Student: What are the two sequences?

Target, a HicA family toxin from Alphaproteobacteria: MSRKEFDASRMRRMKRIAGRYGLTILTAEKLKVLGQPGGHALRHDETFKIVYGDVPKPFSASLDDIEAYLEKLEAGEA

Starting minibinder: SVEALKEQDKFLSKFLKEAAKKLRKLINKYLDAVESGDEKKVEKALEELRDEHIKLRNMIVVDLYPKMSPEDRKEYKRLWDAVMIVLYGVNENQ

Predicted complex (target, then binder):
């Protein structure tokens, strides 16, 4: 499995989980090109509000941070 | 009353049209700056657009968006997407 295939599979899983909770993963490509940490956020589809990754700055969450947030939502579902 | 709700809808629509007009002006200023090749102008245009975006973001998304008509929501979303592309190059990963 190539790194590209591993990353694509990981993103598909996170999109599936996010979609279950009405969230969209946003990636700020301009910040990633600049090499800044983070680059991601979660937006609520219904309210259009950024629910995660907006503090301390816009798009401050890493992909690992997004994954942890989504896994926490899943764990709390029970 | 019906008349009060009708007046509120007109006010919200007018506010959104003015915000949209201002955001479009700032986007055009950015595009002009990029075309000029003047990096200082580009940086200033991005700063102005970012400041206006932040000013509007929480007020519109949290306070006004739920109260908008379907047509106003569509127009706001179109402008918002354009601003996010300009400022951050946003990819929605869908």
């Amino acid at each position: 499995m190539s790194r590209k295939e591993f990353d694509a599979s990981r993103m598909r899983r996170m999109k599936r989980i996010a979609g279950r909770y009405g969230l969209t993963i946003l990636t700020a490509e301009k910040l990633k090109v600049l090499g800044q940490p983070g680059g991601h956020a979660l937006r609520h589809d219904e309210t259009f509000k950024i629910v995660y990754g907006d503090v301390p700055k816009p798009f401050s969450a890493s992909l690992d941070d997004i994954e942890a947030y989504l896994e926490k939502l899943e764990a709390g579902e029970a | 009353s019906v008349e009060a709700l009708k007046e509120q809808d007109k006010f919200l629509s007018k506010f959104l049209k003015e915000a949209a007009k201002k955001l479009r002006k700032l986007i055009n200023k950015y595009l002009d700056a990029v075309e000029s090749g003047d990096e200082k102008k580009v940086e200033k245009a991005l700063e102005e657009l970012r400041d206006e975006h932040i000013k509007l973001r929480n007020m519109i998304v949290v306070d006004l968006y739920p109260k908008m008509s379907p047509e106003d929501r569509k127009e706001y979303k179109r402008l918002w997407d354009a601003v996010m592309i300009v400022l951050y190059g946003v990819n929605e990963n869908q």

And where is the site?

Tutor: It spans the target's strand residues Thr24 to Thr27, Arg43 and Phe48 to Ile50, helical Met11, Lys15 and Glu29 to Leu31, and loop residues including Thr47, Asp54, Pro58 and Phe59. Every structure and outcome here is computed, not measured.

Student: Is Tyr65His, in the binder's third helix, deleterious to binding?

Tutor: Yes, it is predicted to be. Neither version settles into a reliable pose, so contacts cannot say why.

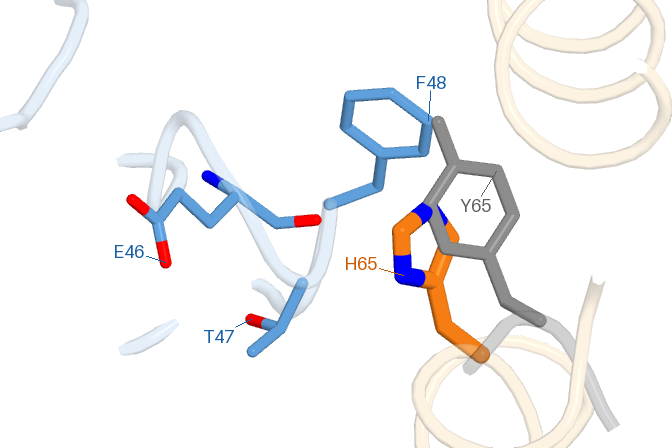
Tyr65His beside target Glu46, Thr47 and Phe48, with the old side chain gray, the new orange and target residues blue. These views use one predicted model apiece and draw its polar contacts as dashes; the text follows the consensus of the predictions, so the two can differ.

Student: What would you expect from Lys55Phe, in the same helix?

Tutor: Expect stronger binding, probably, so it carries forward. Phe55 makes no lasting target contact, leaving the gain unexplained.

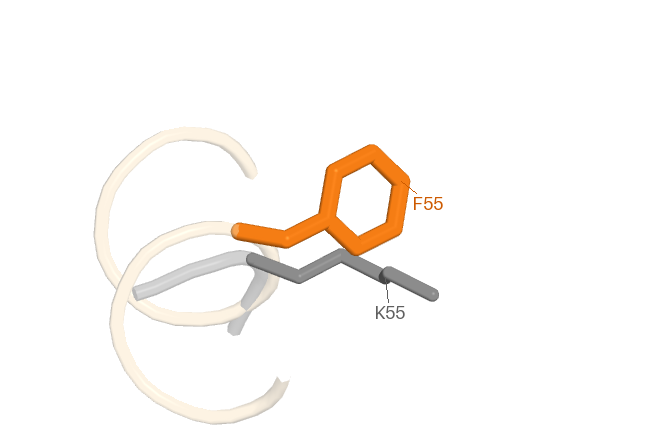
Lys55Phe, with no target residue close enough to draw.

Student: Is Ile54Phe + Met59Glu worse than the best design so far?

Tutor: No, it's predicted to be better, and both changes stay. Neither third-helix position touches the target consistently, before or after, and neither can be credited alone.

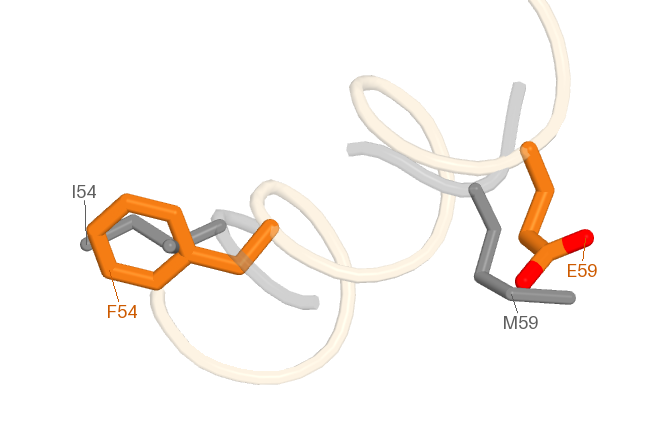
Ile54Phe + Met59Glu, with no target residue within drawing range.

Student: Is Tyr65His deleterious on this new background?

Tutor: Yes, severely, by prediction. Tyr65 rests against target Glu46, Thr47 and Phe48, and with histidine the pose becomes uncertain. The smaller, more polar ring probably covers that patch poorly.

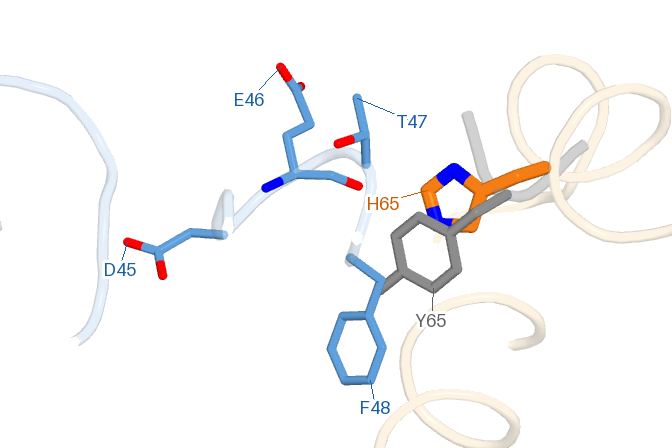
Tyr65His beside target Asp45 to Phe48.

Student: What would you expect from Asn93Val, in the binder's tail?

Tutor: Expect much weaker binding. Asn93 touches target Met11 and hydrogen-bonds to Thr27 and the Ile25 backbone. Valine's side chain cannot hydrogen-bond, which may be why no dependable pose remains.

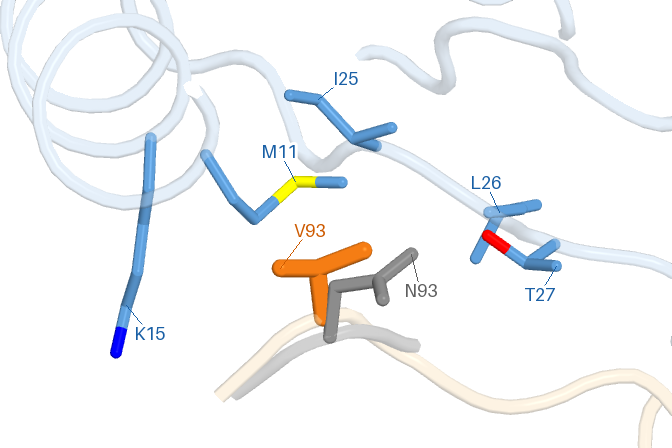
Asn93Val among target Met11, Lys15 and Ile25 to Thr27.

Student: Is Arg57Leu, in the third helix, worse than the best design so far?

Tutor: No, it's predicted to be far better, and is kept. Arg57 forms a salt bridge with target Asp54, whereas leucine makes no regular contact. That bridge is evidently dispensable, though the contacts don't explain the gain.

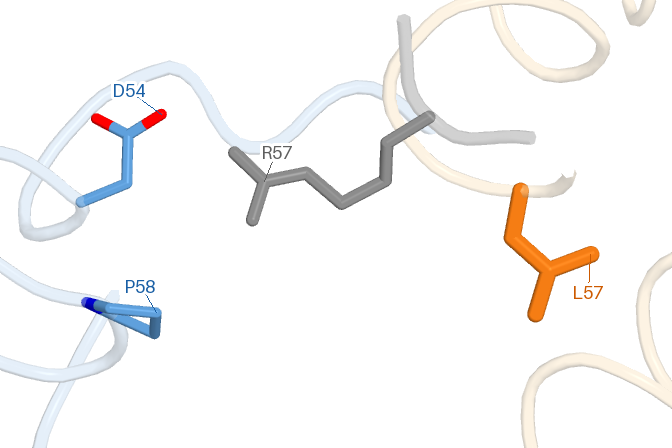
Arg57Leu near target Asp54 and Pro58.

Student: Is Gln8Leu + Tyr65His + Tyr76Phe deleterious?

Tutor: Yes, the predicted loss is large. Position 8, in the first helix, stays clear of the target. His65 only grazes target Glu46 and Thr47, and Phe76, in the fourth helix, only grazes Phe48, which both tyrosines had pressed against. Binder Asp63 also loses its salt bridge to target Lys49. Histidine is a suspect, but isn't isolated here.

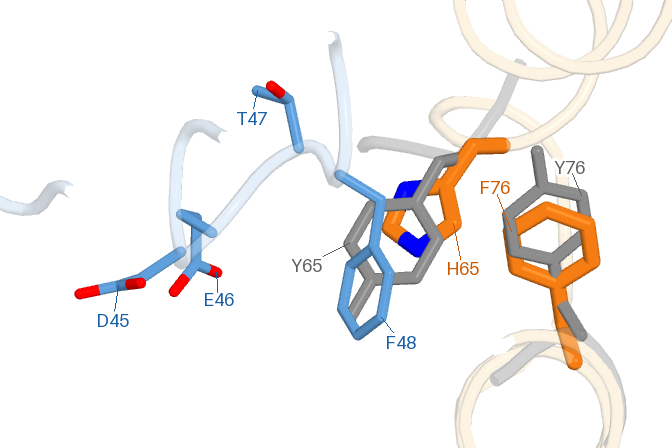
Tyr65His + Tyr76Phe beside target Asp45 to Phe48.

Student: What would you expect from Val62Trp + Trp80Met + Glu92Asp?

Tutor: Expect far weaker binding, with no trustworthy pose. Third-helix Val62 lies against target Lys49, fourth-helix Trp80 covers Leu26, Arg43 and Phe48, and tail Glu92 touches Leu26 and pairs with Arg43. Crowding at 62, a missing ring at 80 or shorter reach at 92 could each contribute.

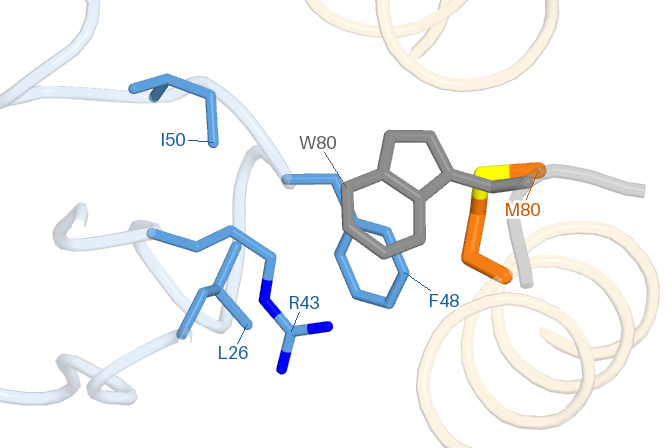
Trp80Met among target Leu26, Arg43, Phe48 and Ile50.

Student: Is Tyr65His alone worse than the best design so far, now that Leu57 is present?

Tutor: Yes, far worse in the prediction. Tyrosine sits on target Thr47 and Phe48, and histidine again leaves the pose unresolved, so this change is damaging by itself.

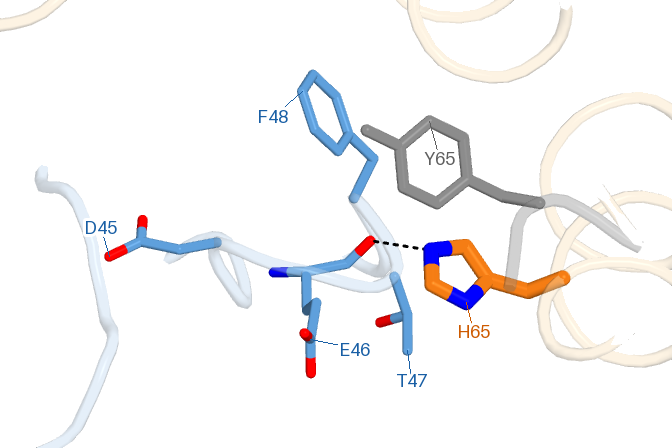
Tyr65His next to target Asp45 to Phe48.

Student: Is Tyr88Leu, at the end of the fourth helix, deleterious?

Tutor: Yes, predicted binding falls. Tyr88 nestles among target Ala28, Leu31, Pro58 and Phe59, while its backbone hydrogen-bonds to those of Glu29 and Lys30. Leucine merely brushes Lys30 and Leu31, and binder Asn91 loses hold of Glu29. The large ring seems to seat this whole segment.

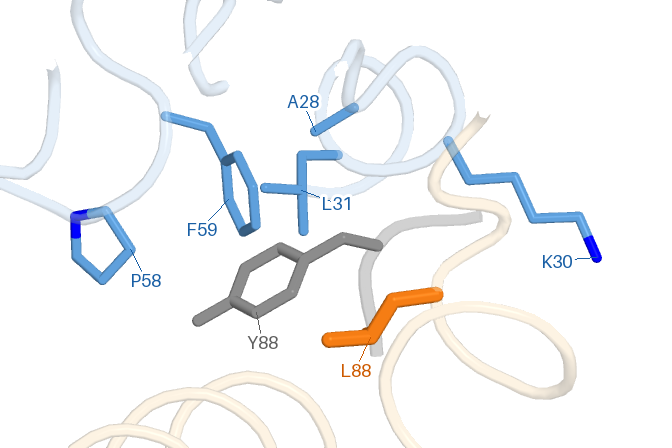
Tyr88Leu among target Ala28, Lys30, Leu31, Pro58 and Phe59.

Student: What would you expect from Gln94Phe, at the binder's tip?

Tutor: Expect weaker binding, likely. Glutamine skims target Lys15 and Thr24, while phenylalanine gains packing on Met11 and a backbone hydrogen bond to Lys15. But binder Asn93 loses its contact with Met11, Asn91 its packing on Glu29, and Tyr88 its contact with Ala28, so the ring may displace its neighbors.

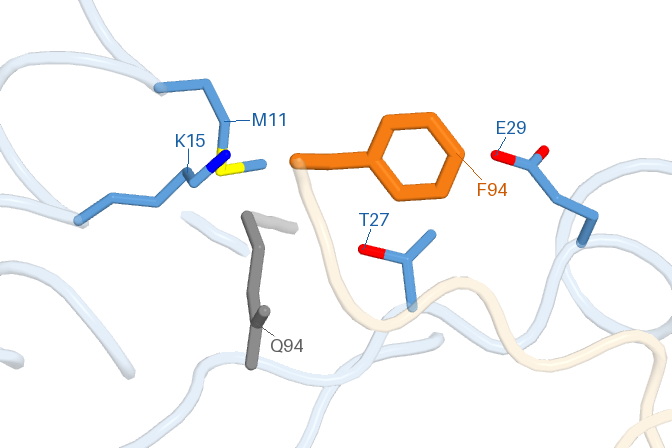
Gln94Phe near target Met11, Lys15, Thr27 and Glu29, with the old binder laid onto the new pose.

Student: Is Gly89Ser, where the tail begins, worse than the best design so far?

Tutor: Yes, it's predicted to be much worse. Gly89 forms a backbone hydrogen bond with target Glu29's backbone, and serine leaves no convincing pose.

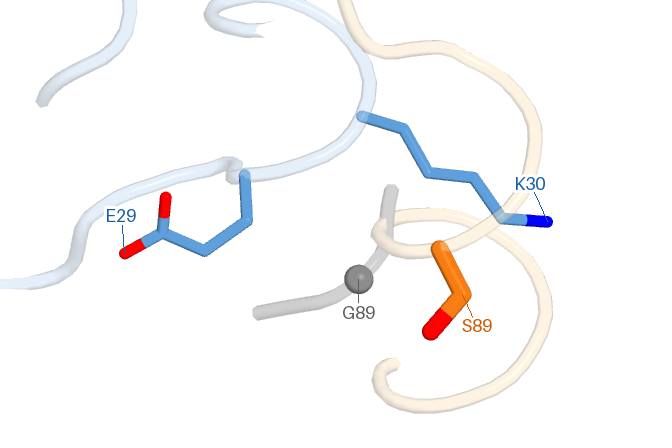
Gly89Ser near target Glu29 and Lys30, overlaid on the earlier design's pose.

Student: Is the hydrophobic Gly89Leu deleterious?

Tutor: Yes, heavily so in the model, and the pose is again uncertain. Since polar and nonpolar replacements both suffer, bonding to target Glu29 may require glycine's small size or backbone freedom.

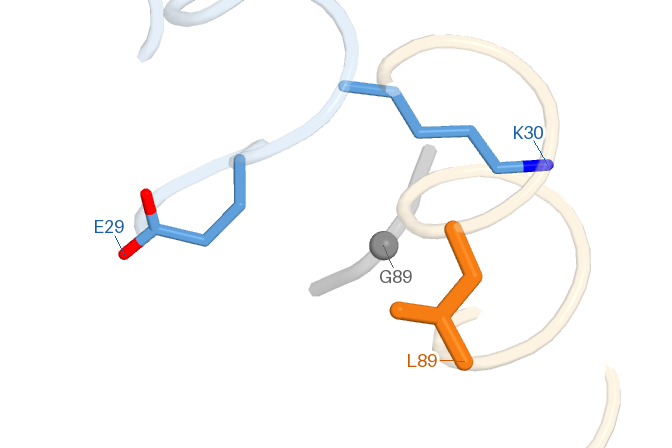
Gly89Leu near target Glu29 and Lys30, overlaid on the earlier design's pose.

Student: What would you expect from Asp81Arg + Ile85Lys + Val86Phe, in the fourth helix?

Tutor: Expect stronger binding, probably; all three are kept. Position 85 still skims target Lys30, and 86 retains its backbone hydrogen bond to it. Unlike the aspartate, Arg81 approaches target Arg43, normally an unfavorable pairing. Binder Phe54 gains packing on target Ile50, Asp54 and Pro58, but does so in a losing variant too, so the cause is unclear.

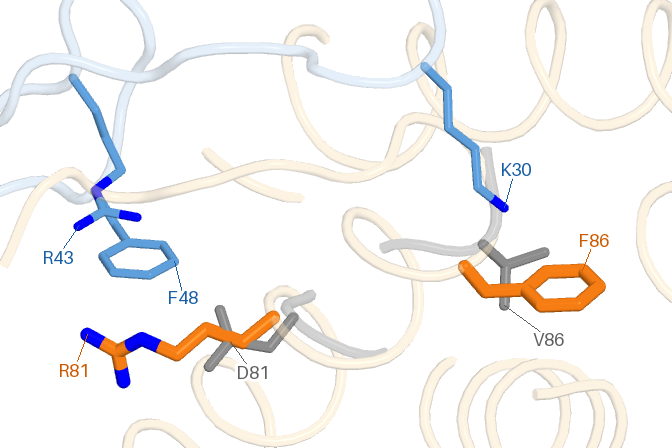
Val86Phe + Asp81Arg with target Lys30, Arg43 and Phe48.

Student: Is Tyr88Leu + Asn91Asp worse than the best design so far?

Tutor: Yes, far worse, by prediction. Leucine again gives up tyrosine's pocket. In the tail, Asp91 keeps the backbone bond to target Thr27 but loses asparagine's hydrogen bond and packing with Glu29, plausibly through charge repulsion. Binder Phe86 and Gly89 lose their backbone bonds too.

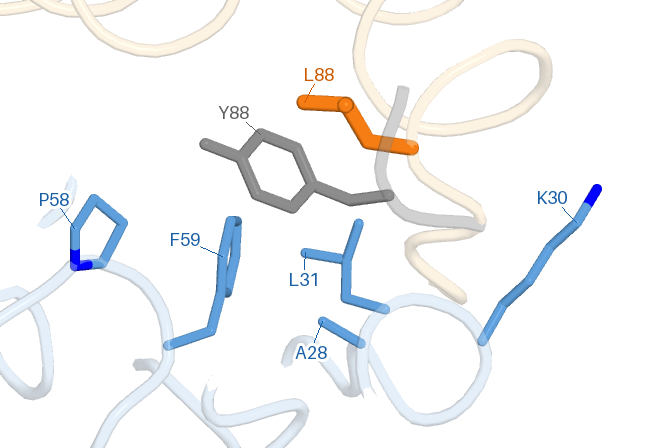
Tyr88Leu with target Ala28, Lys30, Leu31, Pro58 and Phe59.

Student: Is Trp80Tyr deleterious?

Tutor: No, it is predicted to be neutral, and tryptophan stays. Tyrosine lets go of target Leu26 but still covers Arg43 and Phe48, while binder Glu47 and Glu59 gain salt bridges to target Lys57 and Lys49. A smaller aromatic ring appears adequate.

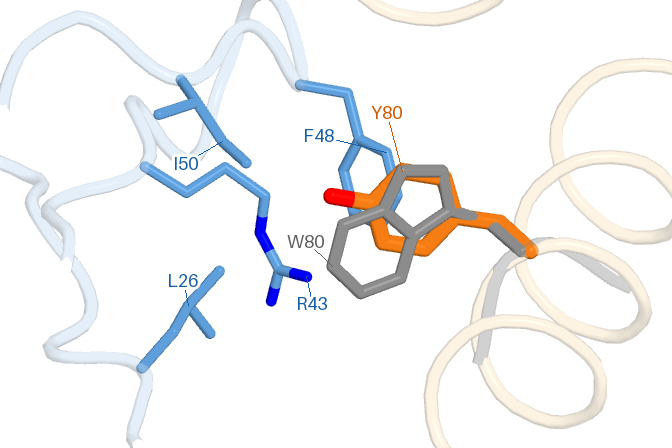
Trp80Tyr among target Leu26, Arg43, Phe48 and Ile50.

Student: What would you expect from Gly89Phe?

Tutor: Expect much weaker binding. Glycine's backbone bond to target Glu29 gives way to an uncertain pose, as with serine and leucine, suggesting that side chains fit badly here.

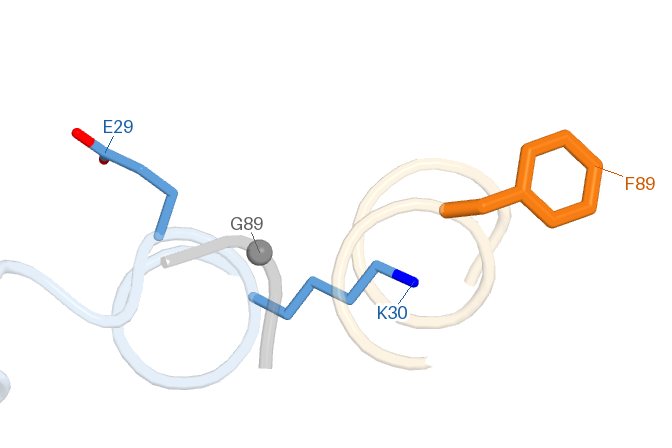
Gly89Phe near target Glu29 and Lys30, overlaid on the earlier design's pose.

Student: Is Phe54Val + Phe86Val + Asn91Asp worse than the best design so far?

Tutor: Yes, it's predicted to be worse. Val54 gives up phenylalanine's packing on target Ile50, Asp54, Pro58 and Phe59, and Asp91 disengages from Thr27 and Glu29. Val86 keeps the backbone bond to Lys30, so positions 54 and 91 are the likelier causes, though neither is isolated.

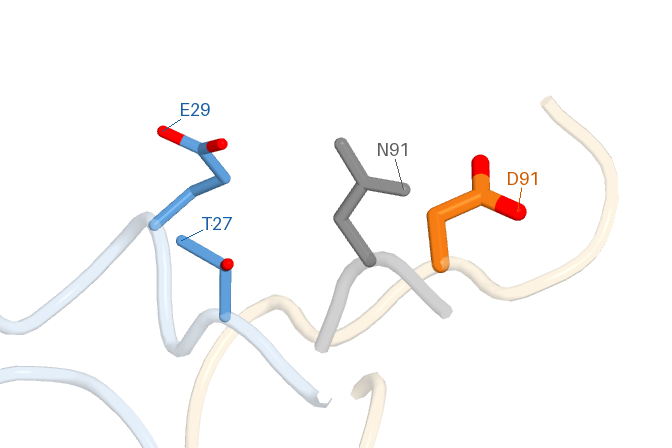
Asn91Asp beside target Thr27 and Glu29.

Student: Which design is best overall?

Tutor: The one carrying Ile54Phe + Lys55Phe + Arg57Leu + Met59Glu + Asp81Arg + Ile85Lys + Val86Phe. It is predicted to bind far better than the start, with a confidently modelled interface.

Its sequence: SVEALKEQDKFLSKFLKEAAKKLRKLINKYLDAVESGDEKKVEKALEELRDEHFFLLNEIVVDLYPKMSPEDRKEYKRLWRAVMKFLYGVNENQ

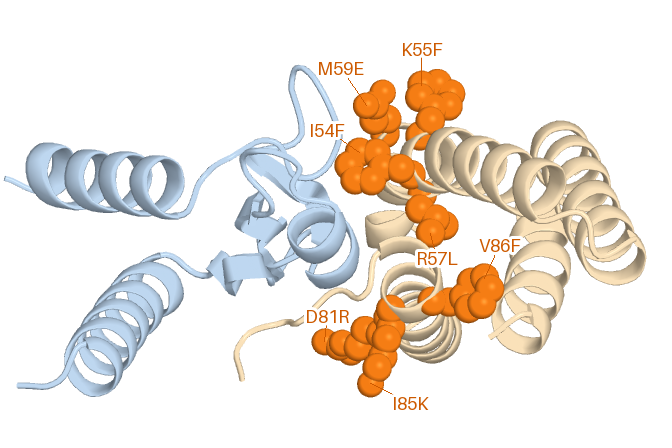
The whole final complex, target pale blue and binder pale orange, with side chains that differ from the start as orange spheres.

Student: What does this target want from a binder?

Tutor: The predictions favor aromatic rings on its hydrophobic patches: Tyr65 and Tyr76 around target Phe48, tryptophan or tyrosine at 80 over Arg43 and Phe48, and Tyr88, probably with Phe54, against Pro58 and Phe59. They also favor a tail that hydrogen-bonds along target Ile25 to Glu29, using Gly89, Asn93 and probably Asn91. Binder Asp63 and Glu92 pair with target Lys49 and Arg43, though their worth is not tested separately. Leucine is preferred to arginine at binder position 57, despite the lost salt bridge.

The predictions argue against histidine at 65, leucine at 88, valine at 93, phenylalanine at 94, replacing Gly89 and, less certainly, an acid at 91 beside target Glu29.